# Side-chain changes in an antibody against a small, acid-soluble spore protein

An arginine on one helix of the target, a small, acid-soluble spore protein of the alpha/beta type, lay where the two chains of the starting antibody Fv met. All structures and outcomes described here were predicted computationally, and none was tested by experiment.

Target sequence: MTSRKSSAEANEKQPAAYTAAELMAHAERLFGVREEVVRGALGPETAERYTVEEAANRITQFMKAKVK

Starting design: VH: QVQLVQSGAEVKKPGSSVKVSCKASGGTFSLMLISWVRQAPGQGLEYLGWIQVIMGIAKYNEKFKGRVTITADKSTSTAYMELSSLRSEDTAVYYCARSEIPGDIVYAAMGYWGQGTMVTVSS VL: DVVMTQSPLSLPVTLGQPASISCRSSQSVNPNSPDPDLYWFQQRPGQSPRRLIYKISNRDSGVPDRFSGSGSGTDFTLKISRVEAEDVGVYYCMQDNGTLITFGQGTKLEIK

This is the structural model for those sequences.
């Protein structure tokens, strides 16, 4: 039987997730960008939900994307 | 339970700089929006700027742009406000405050305040 | 820039009587929003500011129901239905338009 030190005391917290529309409404306060940038990064017509961290990562990638 | 603990009082000479710290506990620091507000003795509240920690982007009241720098260190859960080229009229209590953004669908500004840091600028 | 103008700046009130503080903005606060970012803060003597009201009329947790906020457009009001001794302090309105935060000058509430 393998004995491993458990990390069971680490809390698994489900961060709140939001639609693109909800994140766009707070674009400048959450991300320092205009809502058009959030729309471009996330797709404004999806029902998909994002945590603030997931959205921040997508926005960062969107802003770095360039045509070669 | 969110708490904001600021660094201690400072006495500074004109022309120098001061850097005030604001250590956050409770909640997730990377999701915080930290604002800085000052209050000169016997005066009202005056906004300096804020930082969205997750993006590392600071925005400033134009009155102080060029003299104020707001930063955050995620590894220590600490935000900083540095004011340069100090003058006697910069003598004030400096507060940090946190807006409710992480986990909230409804934005609400400055729900949690630090205890304040007295900065005295005298020759 | 949005200028927030409070009146009165000094408000002596008899214990147990109502108090009313006016806040006027130079521009409509979030004119396309159903819940504009208009706030009220209390600062008791020697303390940090404390948020009382957010988005015009919502009381923060632990704020007594004798405090109420109202208004729209450029005109906003904080009311205290029955002033108590613990209400002594300075009250500030504040607007947050997403790019700049501005405070009113403050209203000092005293018991006369």
């Amino acid at each position: 039987m393998t004995s491993r030190k458990s990390s069971a005391e680490a809390n698994e917290k489900q961060p709140a997730a939001y639609t693109a529309a909800e994140l766009m409404a707070h674009a400048e306060r959450l991300f320092g960008v205009r809502e058009e940038v959030v729309r471009g990064a996330l797709g404004p017509e999806t029902a998909e939900r994002y945590t603030v961290e997931e959205a921040a990562n997508r926005i960062t990638q969107f802003m770095k994307a360039k045509v070669k | 339970q969110v708490q904001l603990v600021q660094s201690g009082a400072e006495v500074k000479k004109p022309g120098s700089s001061v850097k005030v710290s604001c250590k956050a506990s409770g909640g997730t620091f990377s999701l915080m929006l930290i604002s800085w507000v000052r209050q000169a003795p016997g005066q009202g509240l005056e906004y300096l700027g804020w930082i969205q920690v997750i993006m590392g982007i600071a925005k400033y009241n134009e009155k102080f742009k060029g003299r104020v720098t707001i930063t955050a260190d995620k590894s220590t859960s600490t935000a900083y406000m540095e004011l340069s080229s100090l003058r006697s009229e910069d003598t004030a209590v400096y507060y940090c405050a946190r807006s409710e953004i992480p986990g909230d669908i409804v934005y609400a500004a400055m729900g949690y305040w630090g205890q304040g840091t007295m900065v005295t600028v005298s020759s | 820039d949005v200028v927030m103008t409070q009146s009165p700046l000094s408000l002596p009130v008899t214990l147990g009587q109502p108090a009313s503080i006016s806040c006027r903005s130079s521009q409509s606060v979030n004119p396309n929003s159903p819940d504009p970012d208009l706030y009220w803060f209390q600062q008791r003597p020697g303390q940090s500011p404390r948020r009382l009201i957010y988005k015009i009329s919502n009381r923060d947790s632990g704020v007594p129901d004798r405090f109420s906020g109202s208004g729209s457009g450029t005109d906003f009001t904080l009311k205290i239905s029955r002033v108590e001794a613990e209400d002594v302090g300075v009250y500030y309105c504040m607007q947050d338009n997403g790019t700049l935060i501005t405070f009113g000058q403050g209203t000092k509430l005293e018991i006369k």

Numbering runs sequentially along each chain and follows no antibody scheme. The arginine, target R29, formed salt bridges with light-chain D37 and D96, while heavy-chain L33 and Y107 rested against it. Heavy-chain I54 and M55 in CDR-H2 covered target F31, V52, E53 and A56, and CDR-H3 reached target Y18, E22, H26 and L30. Each variant was built on and compared with the best design so far, called the template.

## 1. Heavy-chain Q52S

Next to the template, the heavy-chain Q52S variant was predicted to bind better. The glutamine in CDR-H2 had hydrogen-bonded to the backbone of target E28 and leaned on target L30. Serine bonded to the L30 backbone instead, and heavy-chain W50 gained contact with target E28. The shorter side chain may have let the loop sit more snugly while keeping a hydrogen bond. This variant became the template.

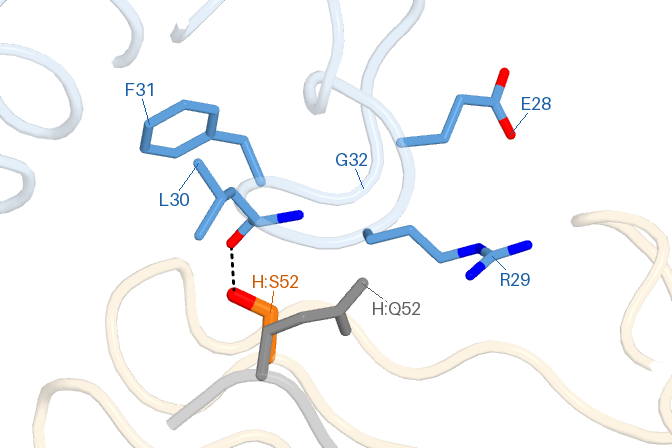
Heavy-chain Q52S beside target E28 to G32, with the old side chain gray, the new one orange and target residues blue. These views use one predicted model apiece and draw its polar contacts as dashes; the description keeps to bonds found in a majority of the models.

## 2. Heavy-chain L33I / light-chain L38Y

With heavy-chain L33I / light-chain L38Y, predicted binding stayed about where it was. In CDR-H1, isoleucine touched target L30 just as leucine had in the template, a natural result for side chains so alike. Light-chain position 38 in CDR-L1 had no steady target contact before or after. Heavy-chain Y107 picked up target H26 without evident benefit, and the template was kept.

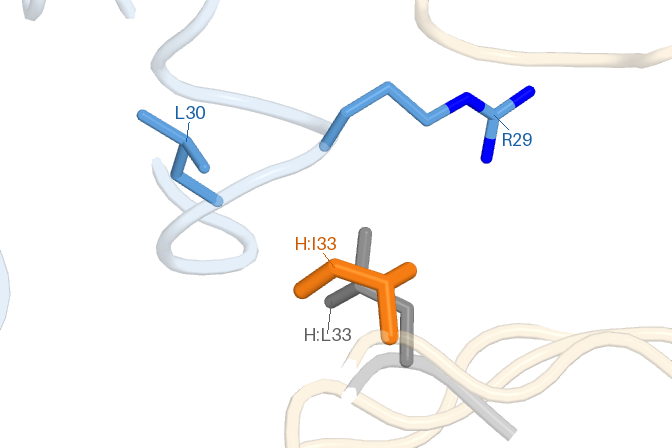
Heavy-chain L33I with target R29 and L30.

## 3. Heavy-chain Y107F / light-chain V29I

In the presence of heavy-chain Y107F / light-chain V29I, modelled binding appeared unaffected. Without its hydroxyl, the CDR-H3 ring lay against target H26 and L30 instead of R29, perhaps trading one contact surface for an equivalent one. Light-chain position 29 in CDR-L1 stayed out of the interface. Heavy-chain I54 gained contact with target V52, and heavy-chain P102 a backbone hydrogen bond to target Y18. Neither change was carried forward.

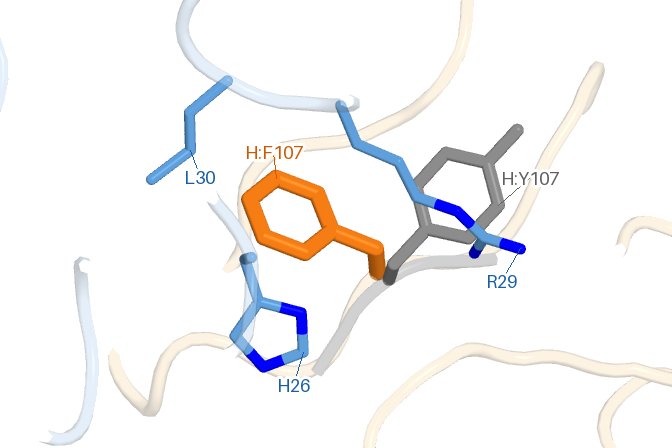
Heavy-chain Y107F with target H26, R29 and L30.

## 4. Light-chain G98E

When the binder carried light-chain G98E, its computed affinity held steady. The CDR-L3 glycine had only grazed target E28 and R29, whereas glutamate lay along R29 and formed a salt bridge with it. That arginine already had acidic partners, so another may have only repaid the cost of stripping water from the new charge. The template kept its glycine.

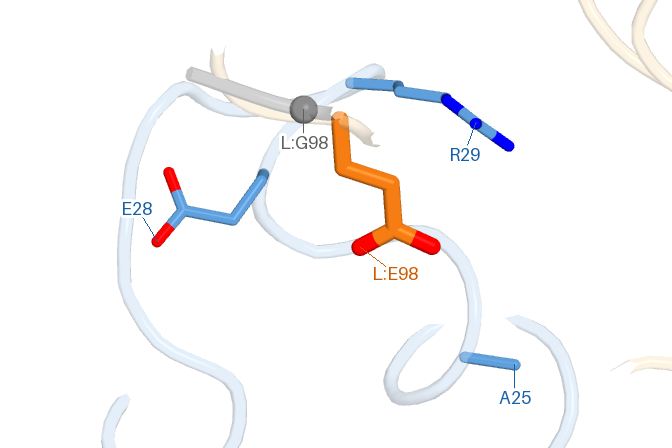
Light-chain G98E with target A25, E28 and R29.

## 5. Heavy-chain L31W / light-chain D37W

The next pair was heavy-chain L31W / light-chain D37W. It hurt predicted binding. In CDR-H1, tryptophan reached target P15 and E53, where the template's leucine had made no lasting contact. In CDR-L1, tryptophan lay against target H26 and R29, but the aspartate's salt bridge to R29 was gone. Losing that charge partner is a plausible cause, although the two changes were not separated. Both were dropped.

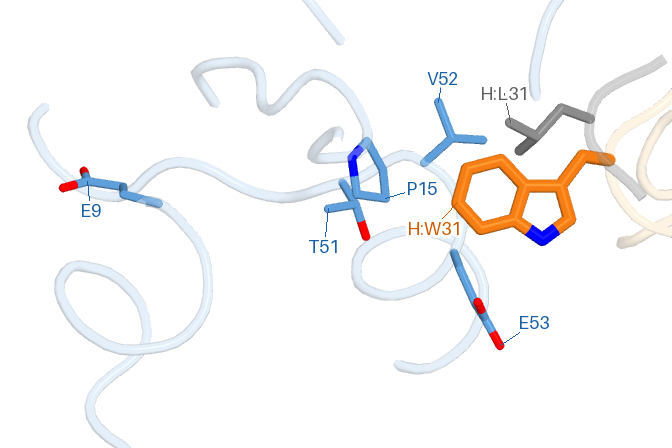
Heavy-chain L31W with target E9, P15, T51, V52 and E53.

## 6. Heavy-chain S52E / light-chain N32G

Changed by heavy-chain S52E / light-chain N32G, the antibody was expected to bind far less strongly. The complex could not be modelled with confidence, so there were no new contacts to read. Heavy-chain S52 had bonded to the backbone of target L30, while light-chain N32 in CDR-L1 had no steady partner. A longer, charged side chain may have fitted poorly against the target backbone, though glycine could also have loosened CDR-L1. The template stood.

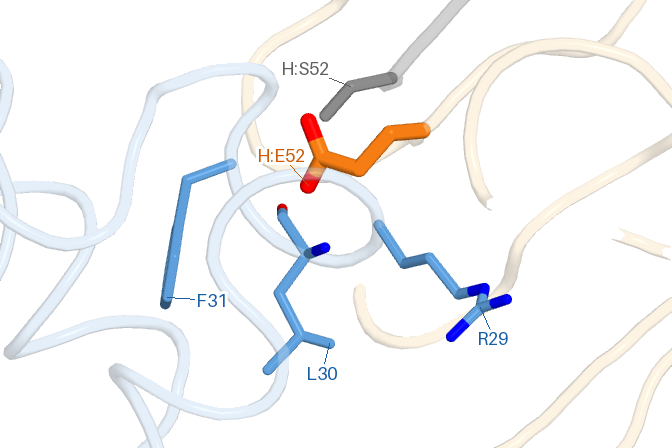
Heavy-chain S52E with target R29, L30 and F31.

## 7. Heavy-chain E100D/M110L

Compared with the template, heavy-chain E100D/M110L was predicted to bind about equally well. Neither CDR-H3 position held a steady target contact in either form, and each change preserved the side chain's character, one acidic and one hydrophobic. Light-chain D96 gained a backbone hydrogen bond to target R29, with no apparent effect. The pair was not retained.

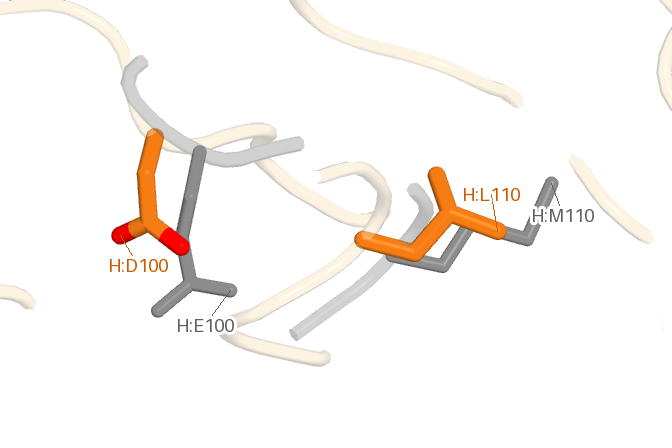
Heavy-chain E100D/M110L, with no target residue near enough to be drawn.

## 8. Heavy-chain P102L / light-chain G98A

With heavy-chain P102L / light-chain G98A, predicted binding got better. Alanine set a methyl group against target R29, which glycine had only brushed. Heavy-chain W50 gained contact with target G32, and light-chain D96 a backbone hydrogen bond to target R29, but both had also appeared in variant 4 without benefit.

Neither proline nor leucine at heavy-chain position 102 made a steady target contact. The gain could have come from the small nonpolar contact, from an indirect effect on the shape of CDR-H3, or from both. The two changes entered the template together.

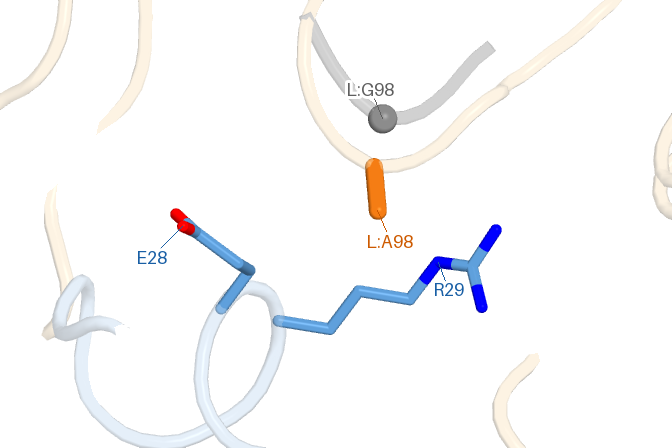
Light-chain G98A with target E28 and R29.

## 9. Heavy-chain I105F / light-chain A98E

In the presence of heavy-chain I105F / light-chain A98E, computed binding appeared unchanged. In CDR-H3, phenylalanine covered target Y18, E22 and H26, as isoleucine had. The glutamate again formed a salt bridge with target R29, but the positively charged light-chain K55 now lay near that arginine too, possibly offsetting the attraction. The template stayed as it was.

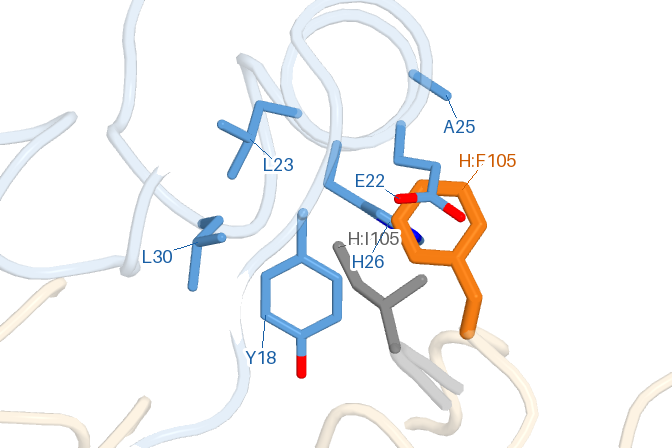
Heavy-chain I105F with target Y18, E22, H26 and their neighbours.

## 10. Heavy-chain W50E/Y107E

When the binder carried heavy-chain W50E/Y107E, its predicted affinity fell. The CDR-H2 tryptophan had spanned target E28, R29 and G32, and the CDR-H3 tyrosine had flanked R29. Heavy-chain E50 formed a salt bridge with that arginine, while heavy-chain E107 scarcely reached target H26. The antibody shifted, gaining some contacts and losing others, including that of heavy-chain M55 with target I59. An added charge pair apparently could not replace the aromatic surfaces, and the variant was set aside.

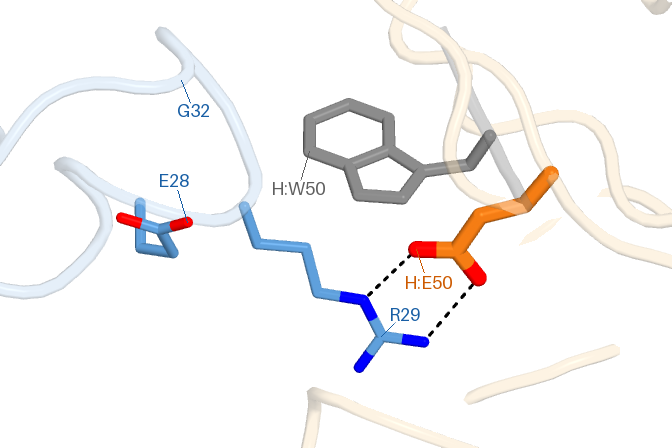
Heavy-chain W50E with target E28, R29 and G32.

## 11. Heavy-chain M55K/I57Y

Then came heavy-chain M55K/I57Y. It hurt predicted binding severely, leaving no reliable placement of the antibody on the target. In the template's CDR-H2, methionine had nestled among target F31, A56 and I59, and isoleucine had rested on target G32. Burying a lysine in that hydrophobic patch would probably be costly, and tyrosine may have crowded the target loop. Either could explain the result, and neither was kept.

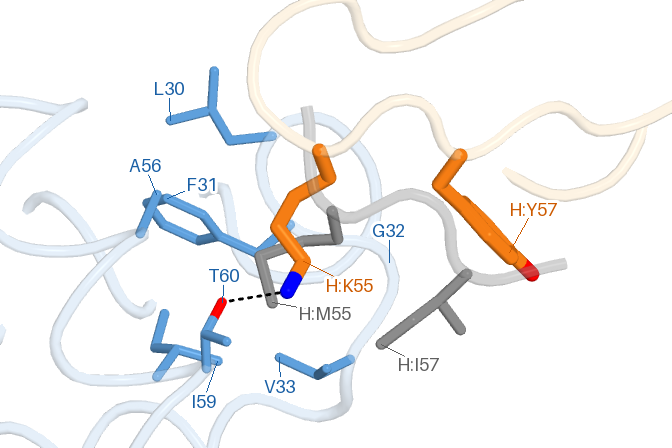
Heavy-chain M55K/I57Y with target F31, G32, A56, I59 and their neighbours.

## 12. Heavy-chain S52G / light-chain A98V

Changed by heavy-chain S52G / light-chain A98V, the antibody was expected to bind less strongly. Glycine gave up the serine's hydrogen bond to the target L30 backbone and its contact with target F31. Valine touched target E28 as well as R29. The antibody moved, and heavy-chain W50 and K59 both lost their hold on target G32. A gap in CDR-H2 or extra bulk in CDR-L3 could have unseated it. The template was retained.

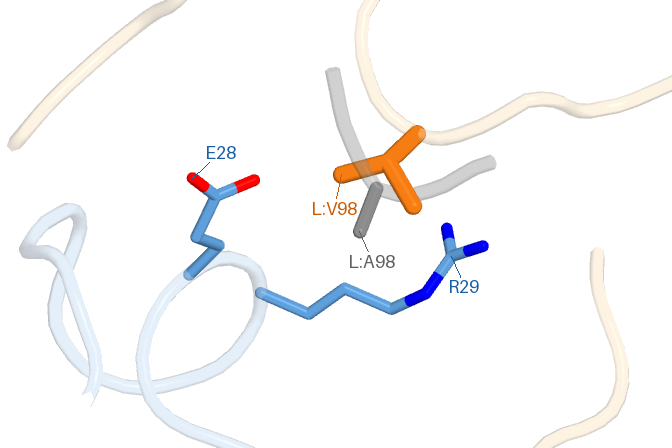
Light-chain A98V with target E28 and R29.

## 13. Heavy-chain S30K/S52P

Next to the template, heavy-chain S30K/S52P was predicted to bind better. In CDR-H1, lysine formed a salt bridge with target E53, where serine had had no steady partner. In CDR-H2, proline gave up the hydrogen bond to target L30 and fitted its ring against target R29, L30 and F31.

The antibody settled into a shifted position. Heavy-chain K59 gained a salt bridge to target E28, while heavy-chain W50 left target E28 and G32. The charge pairs and the compact ring may together have outweighed the losses, but neither change can be credited alone. This variant became the template.

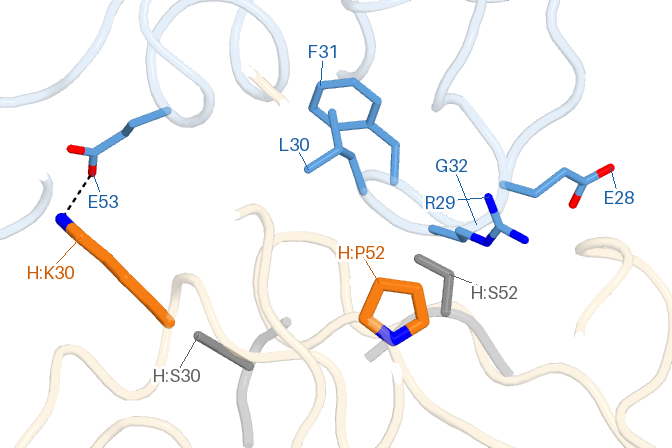
Heavy-chain S30K/S52P with target E28 to G32 and E53.

## 14. Heavy-chain P52Q/E100D

With heavy-chain P52Q/E100D, predicted binding got far worse. Glutamine replaced the proline's packing against target R29 and L30 with hydrogen bonds to the backbone of target E28, R29 and G32, and still touched target F31. These contacts alone do not explain so large a drop. Heavy-chain E100D remained out of the interface and had been tolerated in variant 7, so suspicion fell on the glutamine, which was perhaps too long and flexible for this spot. Both changes were discarded.

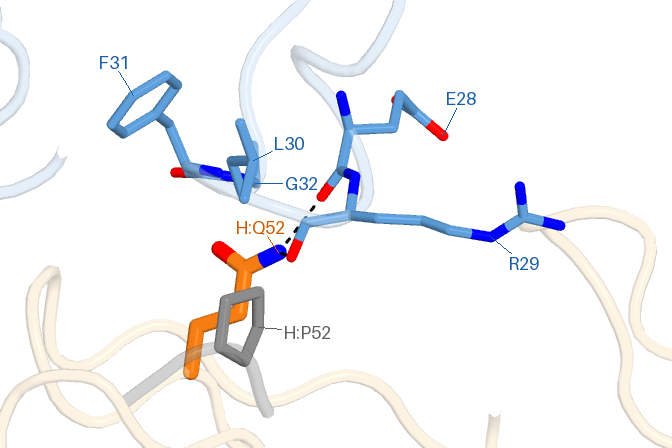
Heavy-chain P52Q with target E28 to G32.

## 15. Heavy-chain I105L/Y107F

In the presence of heavy-chain I105L/Y107F, modelled binding appeared unaffected. Leucine kept the isoleucine's contacts with target Y18, E22 and H26 and added a backbone hydrogen bond to H26. Phenylalanine stayed against target R29 and also reached H26, while heavy-chain I101 lost target L30. These small exchanges within CDR-H3 may have cancelled out, and the template was unchanged.

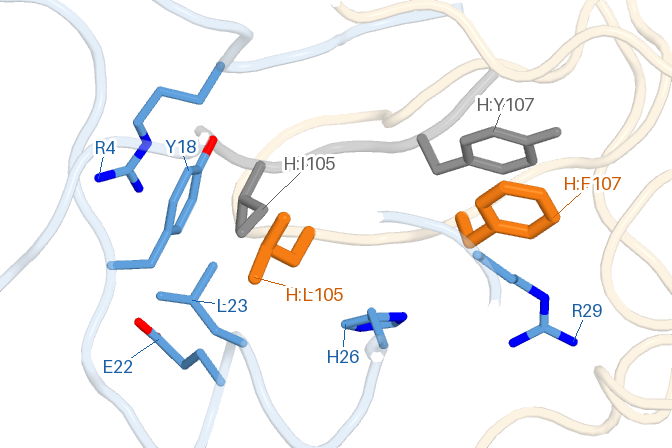
Heavy-chain I105L/Y107F with target Y18, E22, H26, R29 and nearby residues.

## The best design and what the predictions favor

Variant 13 was the best overall. It differed from the start by heavy-chain S30K/Q52P/P102L and light-chain G98A and was predicted to bind far better, although its interface was modelled with only moderate confidence.

Final design: VH: QVQLVQSGAEVKKPGSSVKVSCKASGGTFKLMLISWVRQAPGQGLEYLGWIPVIMGIAKYNEKFKGRVTITADKSTSTAYMELSSLRSEDTAVYYCARSEILGDIVYAAMGYWGQGTMVTVSS VL: DVVMTQSPLSLPVTLGQPASISCRSSQSVNPNSPDPDLYWFQQRPGQSPRRLIYKISNRDSGVPDRFSGSGSGTDFTLKISRVEAEDVGVYYCMQDNATLITFGQGTKLEIK

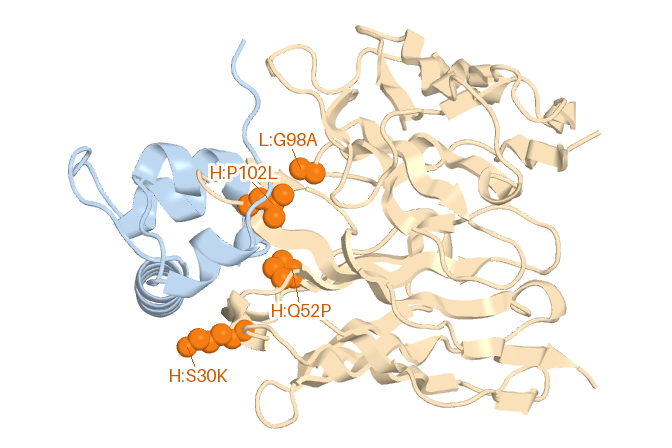
The whole final complex, with the target pale blue, the binder pale orange and side chains that differ from the start as orange spheres.

Around target R29, the predictions favor acids at light-chain 37 and 96, aromatic rings at heavy-chain 50 and 107, and alanine at light-chain 98, which arrived together with heavy-chain L102. Against target R29 to F31, they favor a compact side chain at heavy-chain 52: serine, or proline as paired with heavy-chain K30.

They also favor hydrophobic side chains at heavy-chain 54 and 55 for the patch formed by target F31, A56 and I59, flanked by lysines at heavy-chain 30 and 59 that meet target E53 and E28. Heavy-chain 105, facing target Y18, E22 and H26, accepted isoleucine, leucine or phenylalanine.

The features to avoid are inferred mostly from paired changes: glutamine, glutamate or glycine at heavy-chain 52, charge or extra bulk at heavy-chain 55 and 57, and the loss of acids or rings around target R29. No variant that added another salt bridge to that arginine improved predicted binding.